A glycine stands out in this binding site as its only loop residue, perched just ahead of a helix. It belongs to a CdvA-like coiled-coil domain-containing protein from Nitrosopumilales, and the rest of the site is a long helical surface of mixed hydrophobic and polar side chains.

The target sequence: MSELGLGEVINDLRKKIYDIKLDLDQLGGPIQDMPELITSANLLRSNEHLTKVSEKQSELISAYEQYSNSLEDITKTIFGIQNDLKNLLKEQSKLISDGKSKVSTPKKKKISKRKPSKK

The starting design, a 63-residue minibinder: NRIKKTLKEMLKFLDELRIIFARFLKELEANPGEDDRENKRLARRADRQMRKAFLRAIRRILQ

Modelled complex:
């Protein structure tokens, strides 16, 4: 199973929305051939249809919210990281300017394996 | 200094990412319908462009 990139994740969310729209279109509109004599069976059938339509509409709203939230999260994350990096760059530049210190080259340290004493 | 170079290259990379992603979203909006093959192609291309931008940034940091 290959991992999905950001582009494929966003496309999958858009496809989910499209598929729910197709499901709504296949359910169709309100029942149009209701007889002049309305029966309890006809009312129950109409109510079941309206319930199915309402459930799909709720699914569609949720899918749009997921898509919108994902785009917002991606955008906020990128801008947030950019701002943090800009602040770090500014802080480093300030430290170099303020800390006109005697920069000593670290001495080349001999690598030694030392065992700590146990008590 | 290496730390300053790294921060600048990461900022440049993030700018490239934003450009690639914005272009990709515009392409998807121009093709909203049933053309699932084209949408998948655009998504994979955007992902390749982002990976290439990341690798370029890494190479320049390590130079």

Every structure and binding change here is a computer prediction, and none has been measured in a lab. The binder's first helix lays L7, L11, L14, F21 and F24 along the target, while its second meets the stretch from target G5 to K15. Each candidate is made from, and compared with, the working design, meaning the best so far.

The first candidate, D47N in the second helix, is predicted to bind worse. The binder's aspartate rests on target G5 and hydrogen bonds to the backbone of L6, G7 and E8, whereas the asparagine version has no reliable placement. The start of a helix exposes backbone NH groups and a partial positive charge, which probably suit a carboxylate better than a neutral amide.

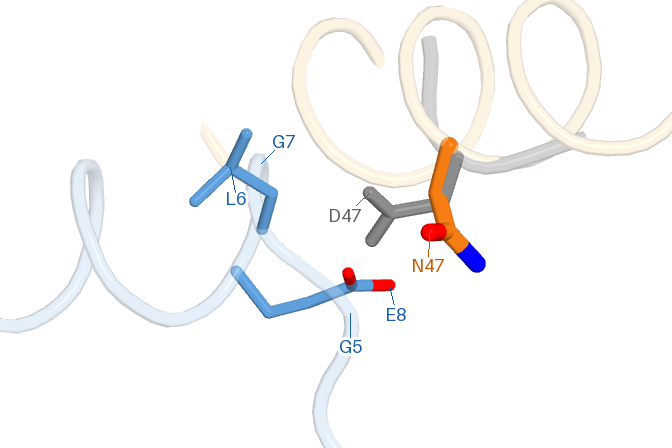
D47N beside target G5, L6, G7 and E8, with the old side chain gray, the new one orange and target residues blue. Here and below, any dashes link polar atoms that lie close in one sampled model; the text counts only contacts that most of the models share.

With D36N and D47A together, computed binding goes down sharply. Binder D36 had touched target K15, and alanine at 47 cannot make the aspartate's hydrogen bonds. The new complex is uncertain, and the two effects cannot be separated here.

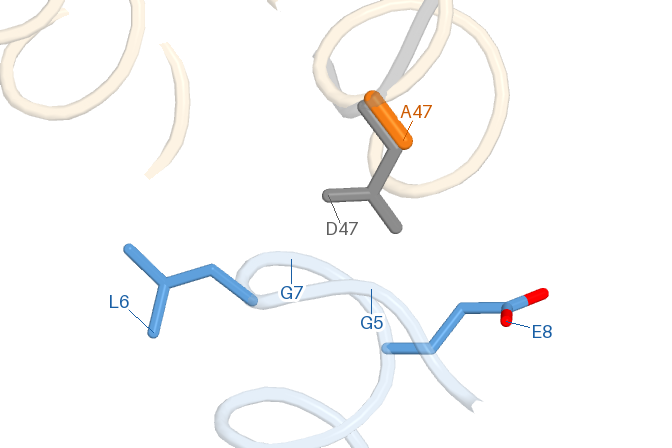
D47A, laid onto the earlier design's pose, near target G5 through E8.

Pairing N39Q with R44K, both in the second helix, is predicted to be damaging. Binder N39 had only grazed target N11, while R44 lay against target E8. Both mutations preserve the general chemistry, and without a dependable structure the loss goes unexplained.

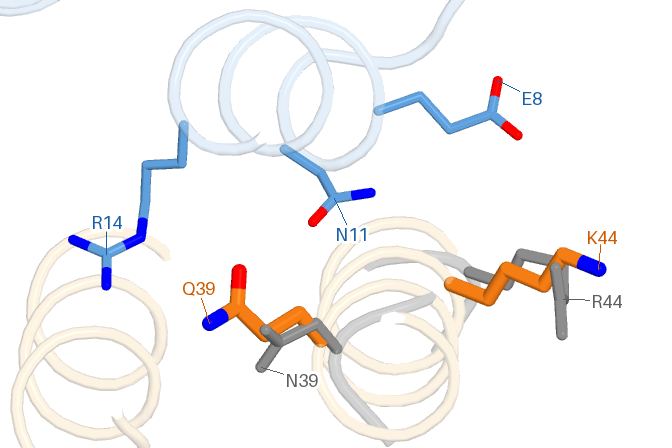
N39Q and R44K with target E8, N11 and R14.

For K8L with N39I, predicted binding is much weaker. Binder K8, in the first helix, had leaned on target L89, a reasonable neighbor for leucine, while isoleucine at 39 removes a polar group near target N11. This candidate cannot be placed with confidence, and either mutation could be responsible.

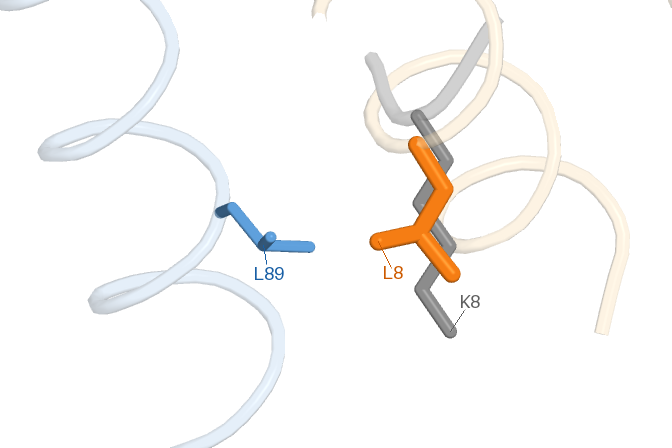
K8L next to target L89.

R18E and F21M, in the first helix, are predicted to be tolerated, leaving the working design as it is. Glutamate keeps the arginine's contact with target I78 and its hydrogen bond to Q82, but loses F79. Methionine keeps target L6 and I10 while giving up L71 and I74. Other contacts shift too, and a new one between binder L25 and target I10 may help compensate.

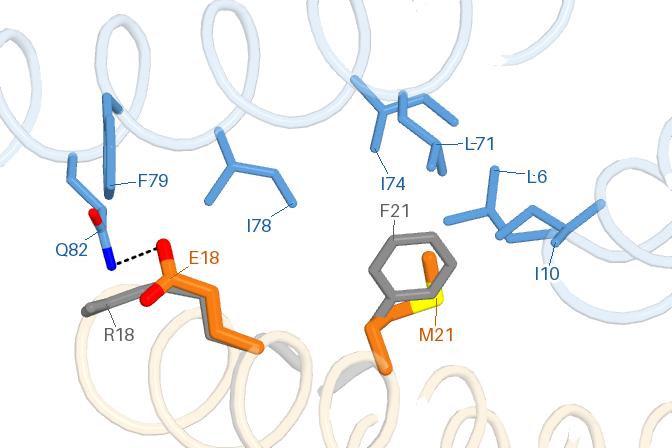
R18E and F21M among target L6, I10, L71, I74, I78, F79 and Q82.

N31S, in the loop between the binder's helices, is predicted to bind far better. The asparagine had no consistent partner, but with serine there is a backbone hydrogen bond to target R14. The smaller side chain may let the loop settle into a shape that allows this bond. N31S joins the working design.

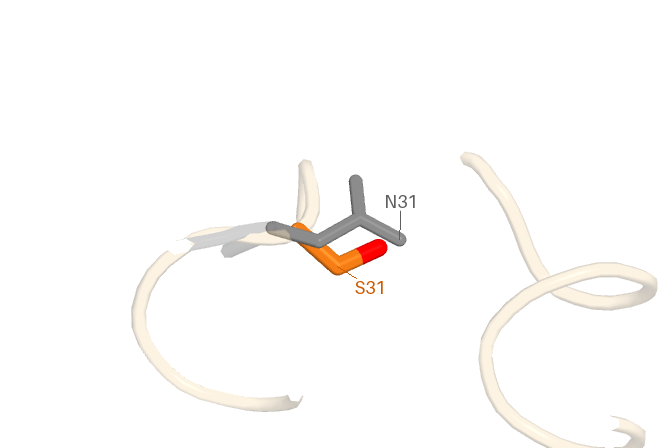
N31S, with no target residue near enough to be drawn.

D47E makes computed binding go down steeply. Glutamate keeps the charge of the aspartate that bonded to the target's L6 to E8 backbone, yet no trustworthy pose emerges. One extra methylene probably carries the carboxylate out of position, suggesting that reach matters alongside charge.

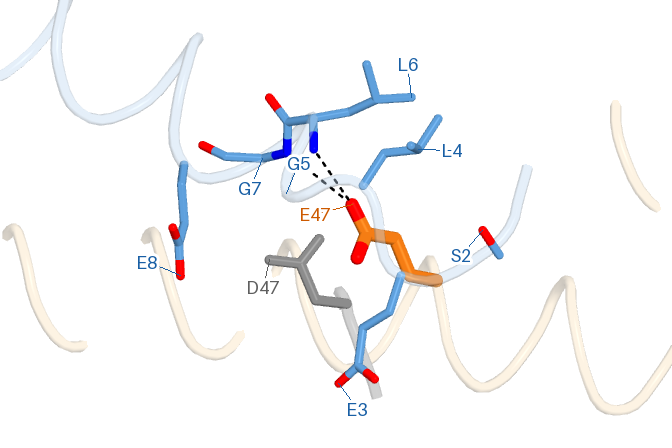
D47E alongside target residues S2 through E8.

D47L is predicted to be very damaging. Leucine branches much as aspartate does, but its side chain cannot hydrogen bond to the target backbone. That is the likely cost, although the modelled complex is too uncertain to show it.

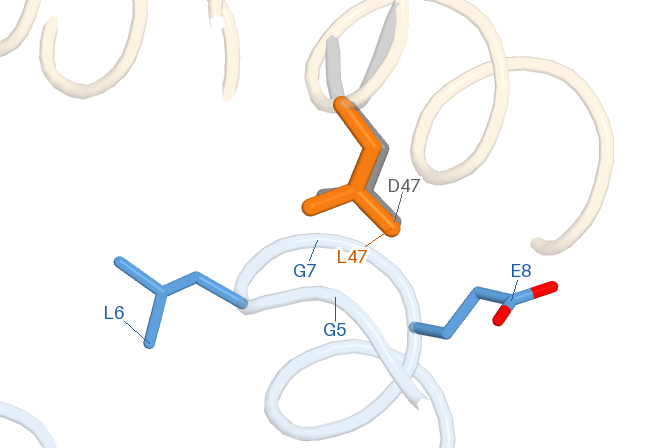
D47L, superimposed on the earlier design's pose, by target G5 through E8.

With R18W and F21Y, predicted binding is about the same, and neither is kept. Tryptophan covers target I78 and F79 as arginine did, also reaching T75 and hydrogen bonding to Q82. Tyrosine holds on to target I10 and I74 but lets go of L71. This patch seems to accommodate larger rings without rewarding them.

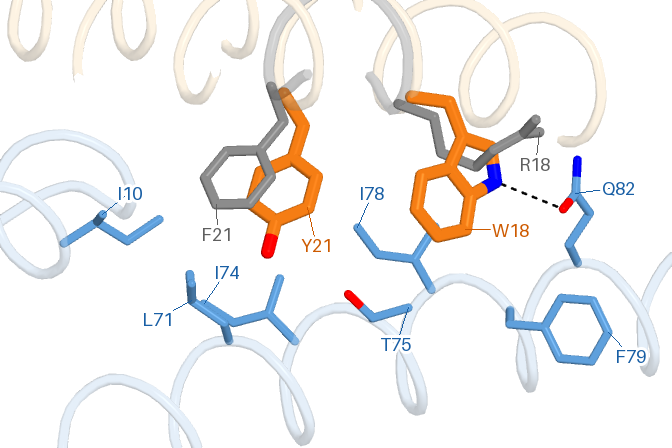
R18W and F21Y with target I10, L71, I74, T75, I78, F79 and Q82.

The combination of R18A and D36N is predicted to be tolerated, and the working design stays put. Alanine loses target F79 and only brushes I78, so a long side chain at binder position 18 looks dispensable. The new asparagine still meets target K15, which points to D47A as the likelier cause of the earlier drop with D36N.

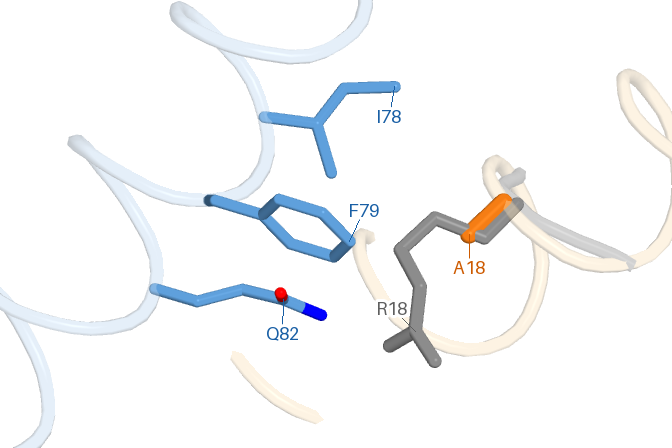
R18A facing target I78, F79 and Q82.

K4I with G33P is predicted to be advantageous. Early in the first helix, the lysine had only skimmed target L89 and Q92, whereas isoleucine sits against both and reaches I96. In the loop, glycine's faint contacts with target R14 and Y18 give way to proline resting on Y18. Better hydrophobic packing and a stiffer loop could each contribute, and both mutations are carried forward.

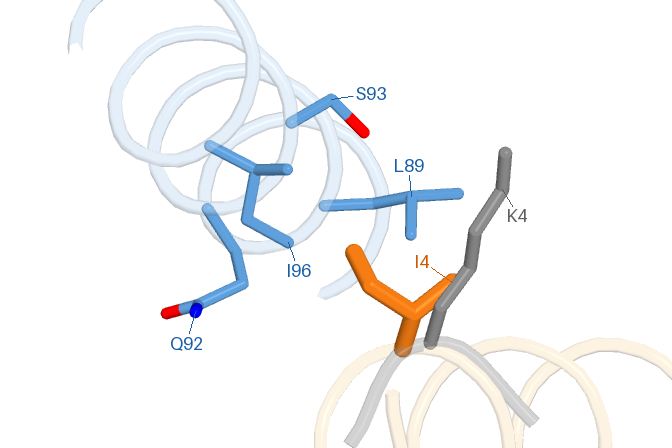
K4I amid target L89, Q92, S93 and I96.

A candidate carrying E34P and D47T is predicted to bind far worse. Binder E34, in the loop, had contacted target Y18, and threonine at 47 removes the carboxylate from the start of the target helix. No reliable structure results. The earlier mutations at 47 make D47T a suspect, though the proline may also hurt.

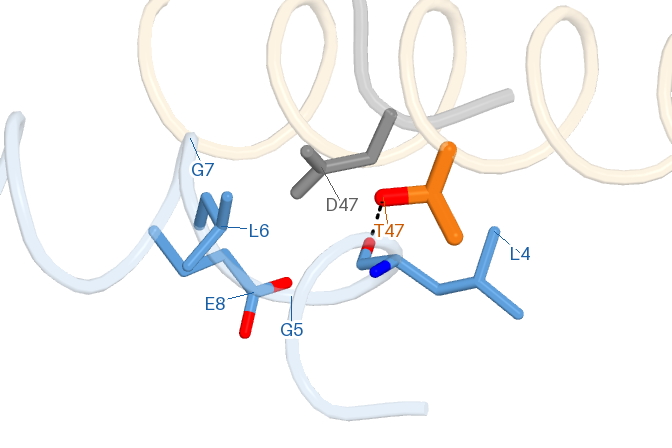
D47T near target L4 through E8.

After L28K, late in the first helix, predicted binding is much weaker. Leucine had nestled against target N11 and R14. Lysine retains the backbone hydrogen bond to R14 and adds a hydrogen bond to N11, but trades the packing on R14 for a positive charge close to that arginine. Repulsion plausibly outweighs the new bond.

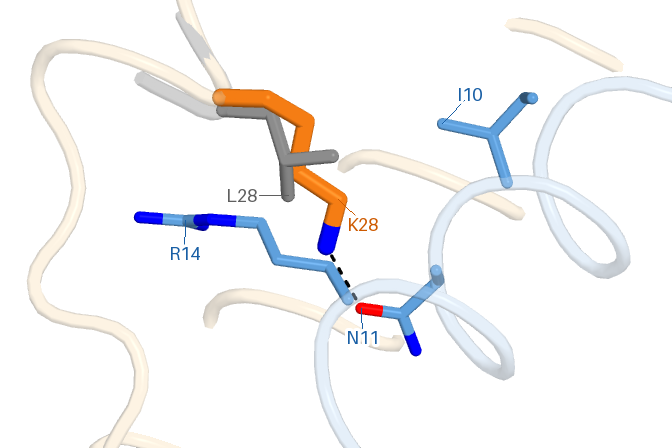
L28K beside target I10, N11 and R14.

I3H plus D47H sends computed binding far down. Histidine at binder position 3 scarcely reaches target Q92, where isoleucine had rested. Histidine at 47 touches target L4 and makes none of the aspartate's backbone hydrogen bonds, while binder F24, R44 and M50 lose contacts nearby. That disruption looks the larger one, but neither mutation is tested alone.

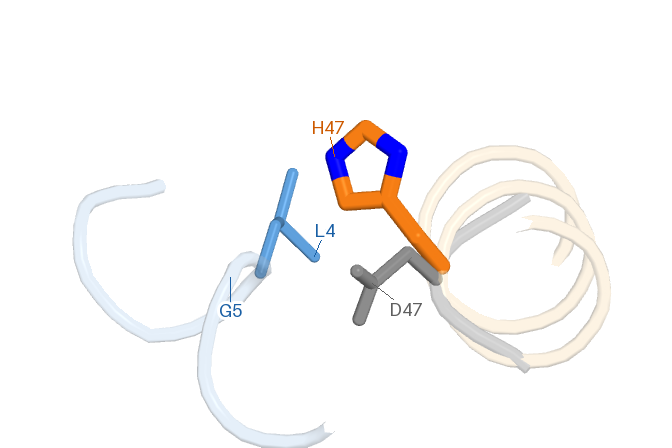
D47H with target L4 and G5, the old binder laid onto the new pose.

N39Q on its own is predicted to be highly damaging. Either amide makes only glancing contact with target N11 and R14, so direct contacts explain little. However, binder S31 loses its hydrogen bond to target R14, and binder L28 parts from target N11. Asparagine may help hold this corner of the binder in shape, which would fit both earlier candidates that replaced it.

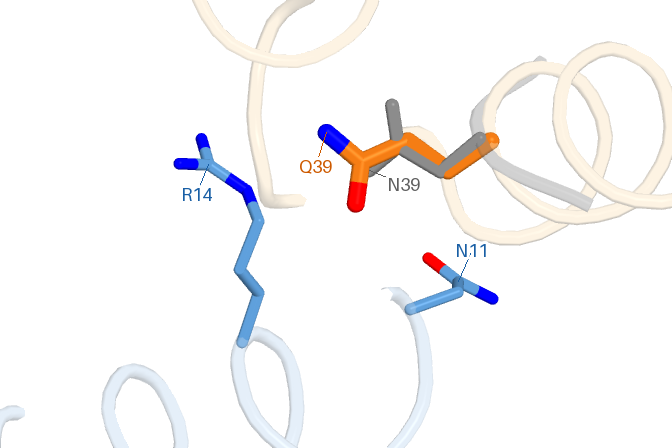
N39Q near target N11 and R14.

P33Q leaves computed binding essentially unchanged, so proline stays. Glutamine keeps the contact with target Y18 and adds one with R14, suggesting that proline's rigid ring is not essential here.

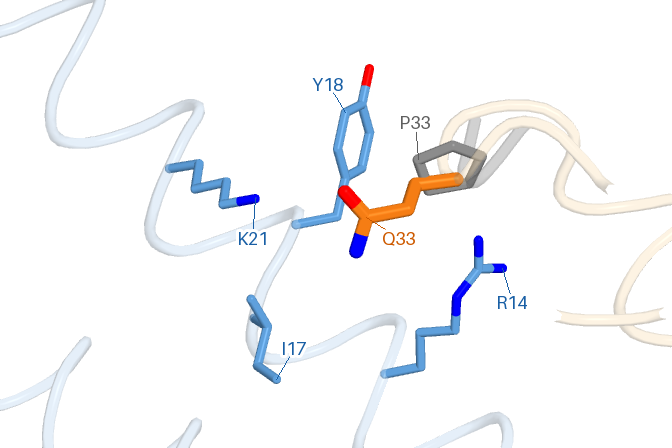
P33Q with target R14, I17, Y18 and K21.

The best design overall carries K4I, N31S and G33P. It is predicted to bind far better than the start, with a confidently modelled interface.

Its sequence: NRIIKTLKEMLKFLDELRIIFARFLKELEASPPEDDRENKRLARRADRQMRKAFLRAIRRILQ

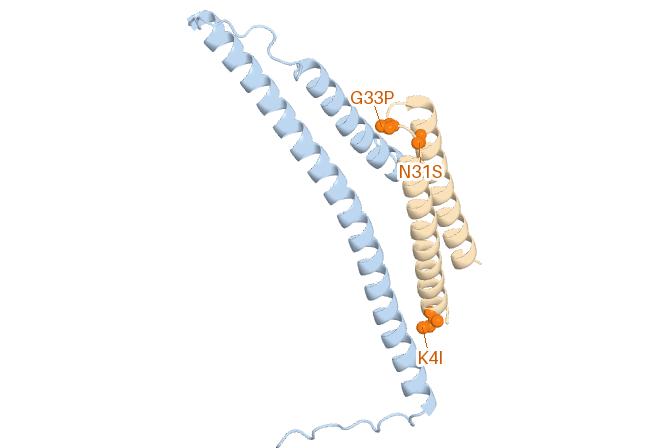
The final complex, with the target pale blue, the binder pale orange and the side chains that differ from the start as orange spheres.

The predictions favor a binder with a long hydrophobic face. Binder I4, L7, L11 and L14 follow the target helix from I78 to I96, while binder F21, F24 and L25 cover the patch around target I10 and L71. Binder positions 18 and 21 have some freedom: 18 accepts small, acidic or aromatic side chains, and 21 accepts methionine or tyrosine, at least in the pairs tried.

Around target R14 and Y18, the predictions favor leucine at binder position 28, serine at 31, asparagine at 39, and a residue at 33 that can lie against the tyrosine, such as proline or glutamine. At the start of the target helix that follows G5, they consistently favor the short, negative side chain of binder D47. The things to avoid are replacing that aspartate, even with a close relative, swapping out binder N39, and setting a positive charge beside target R14.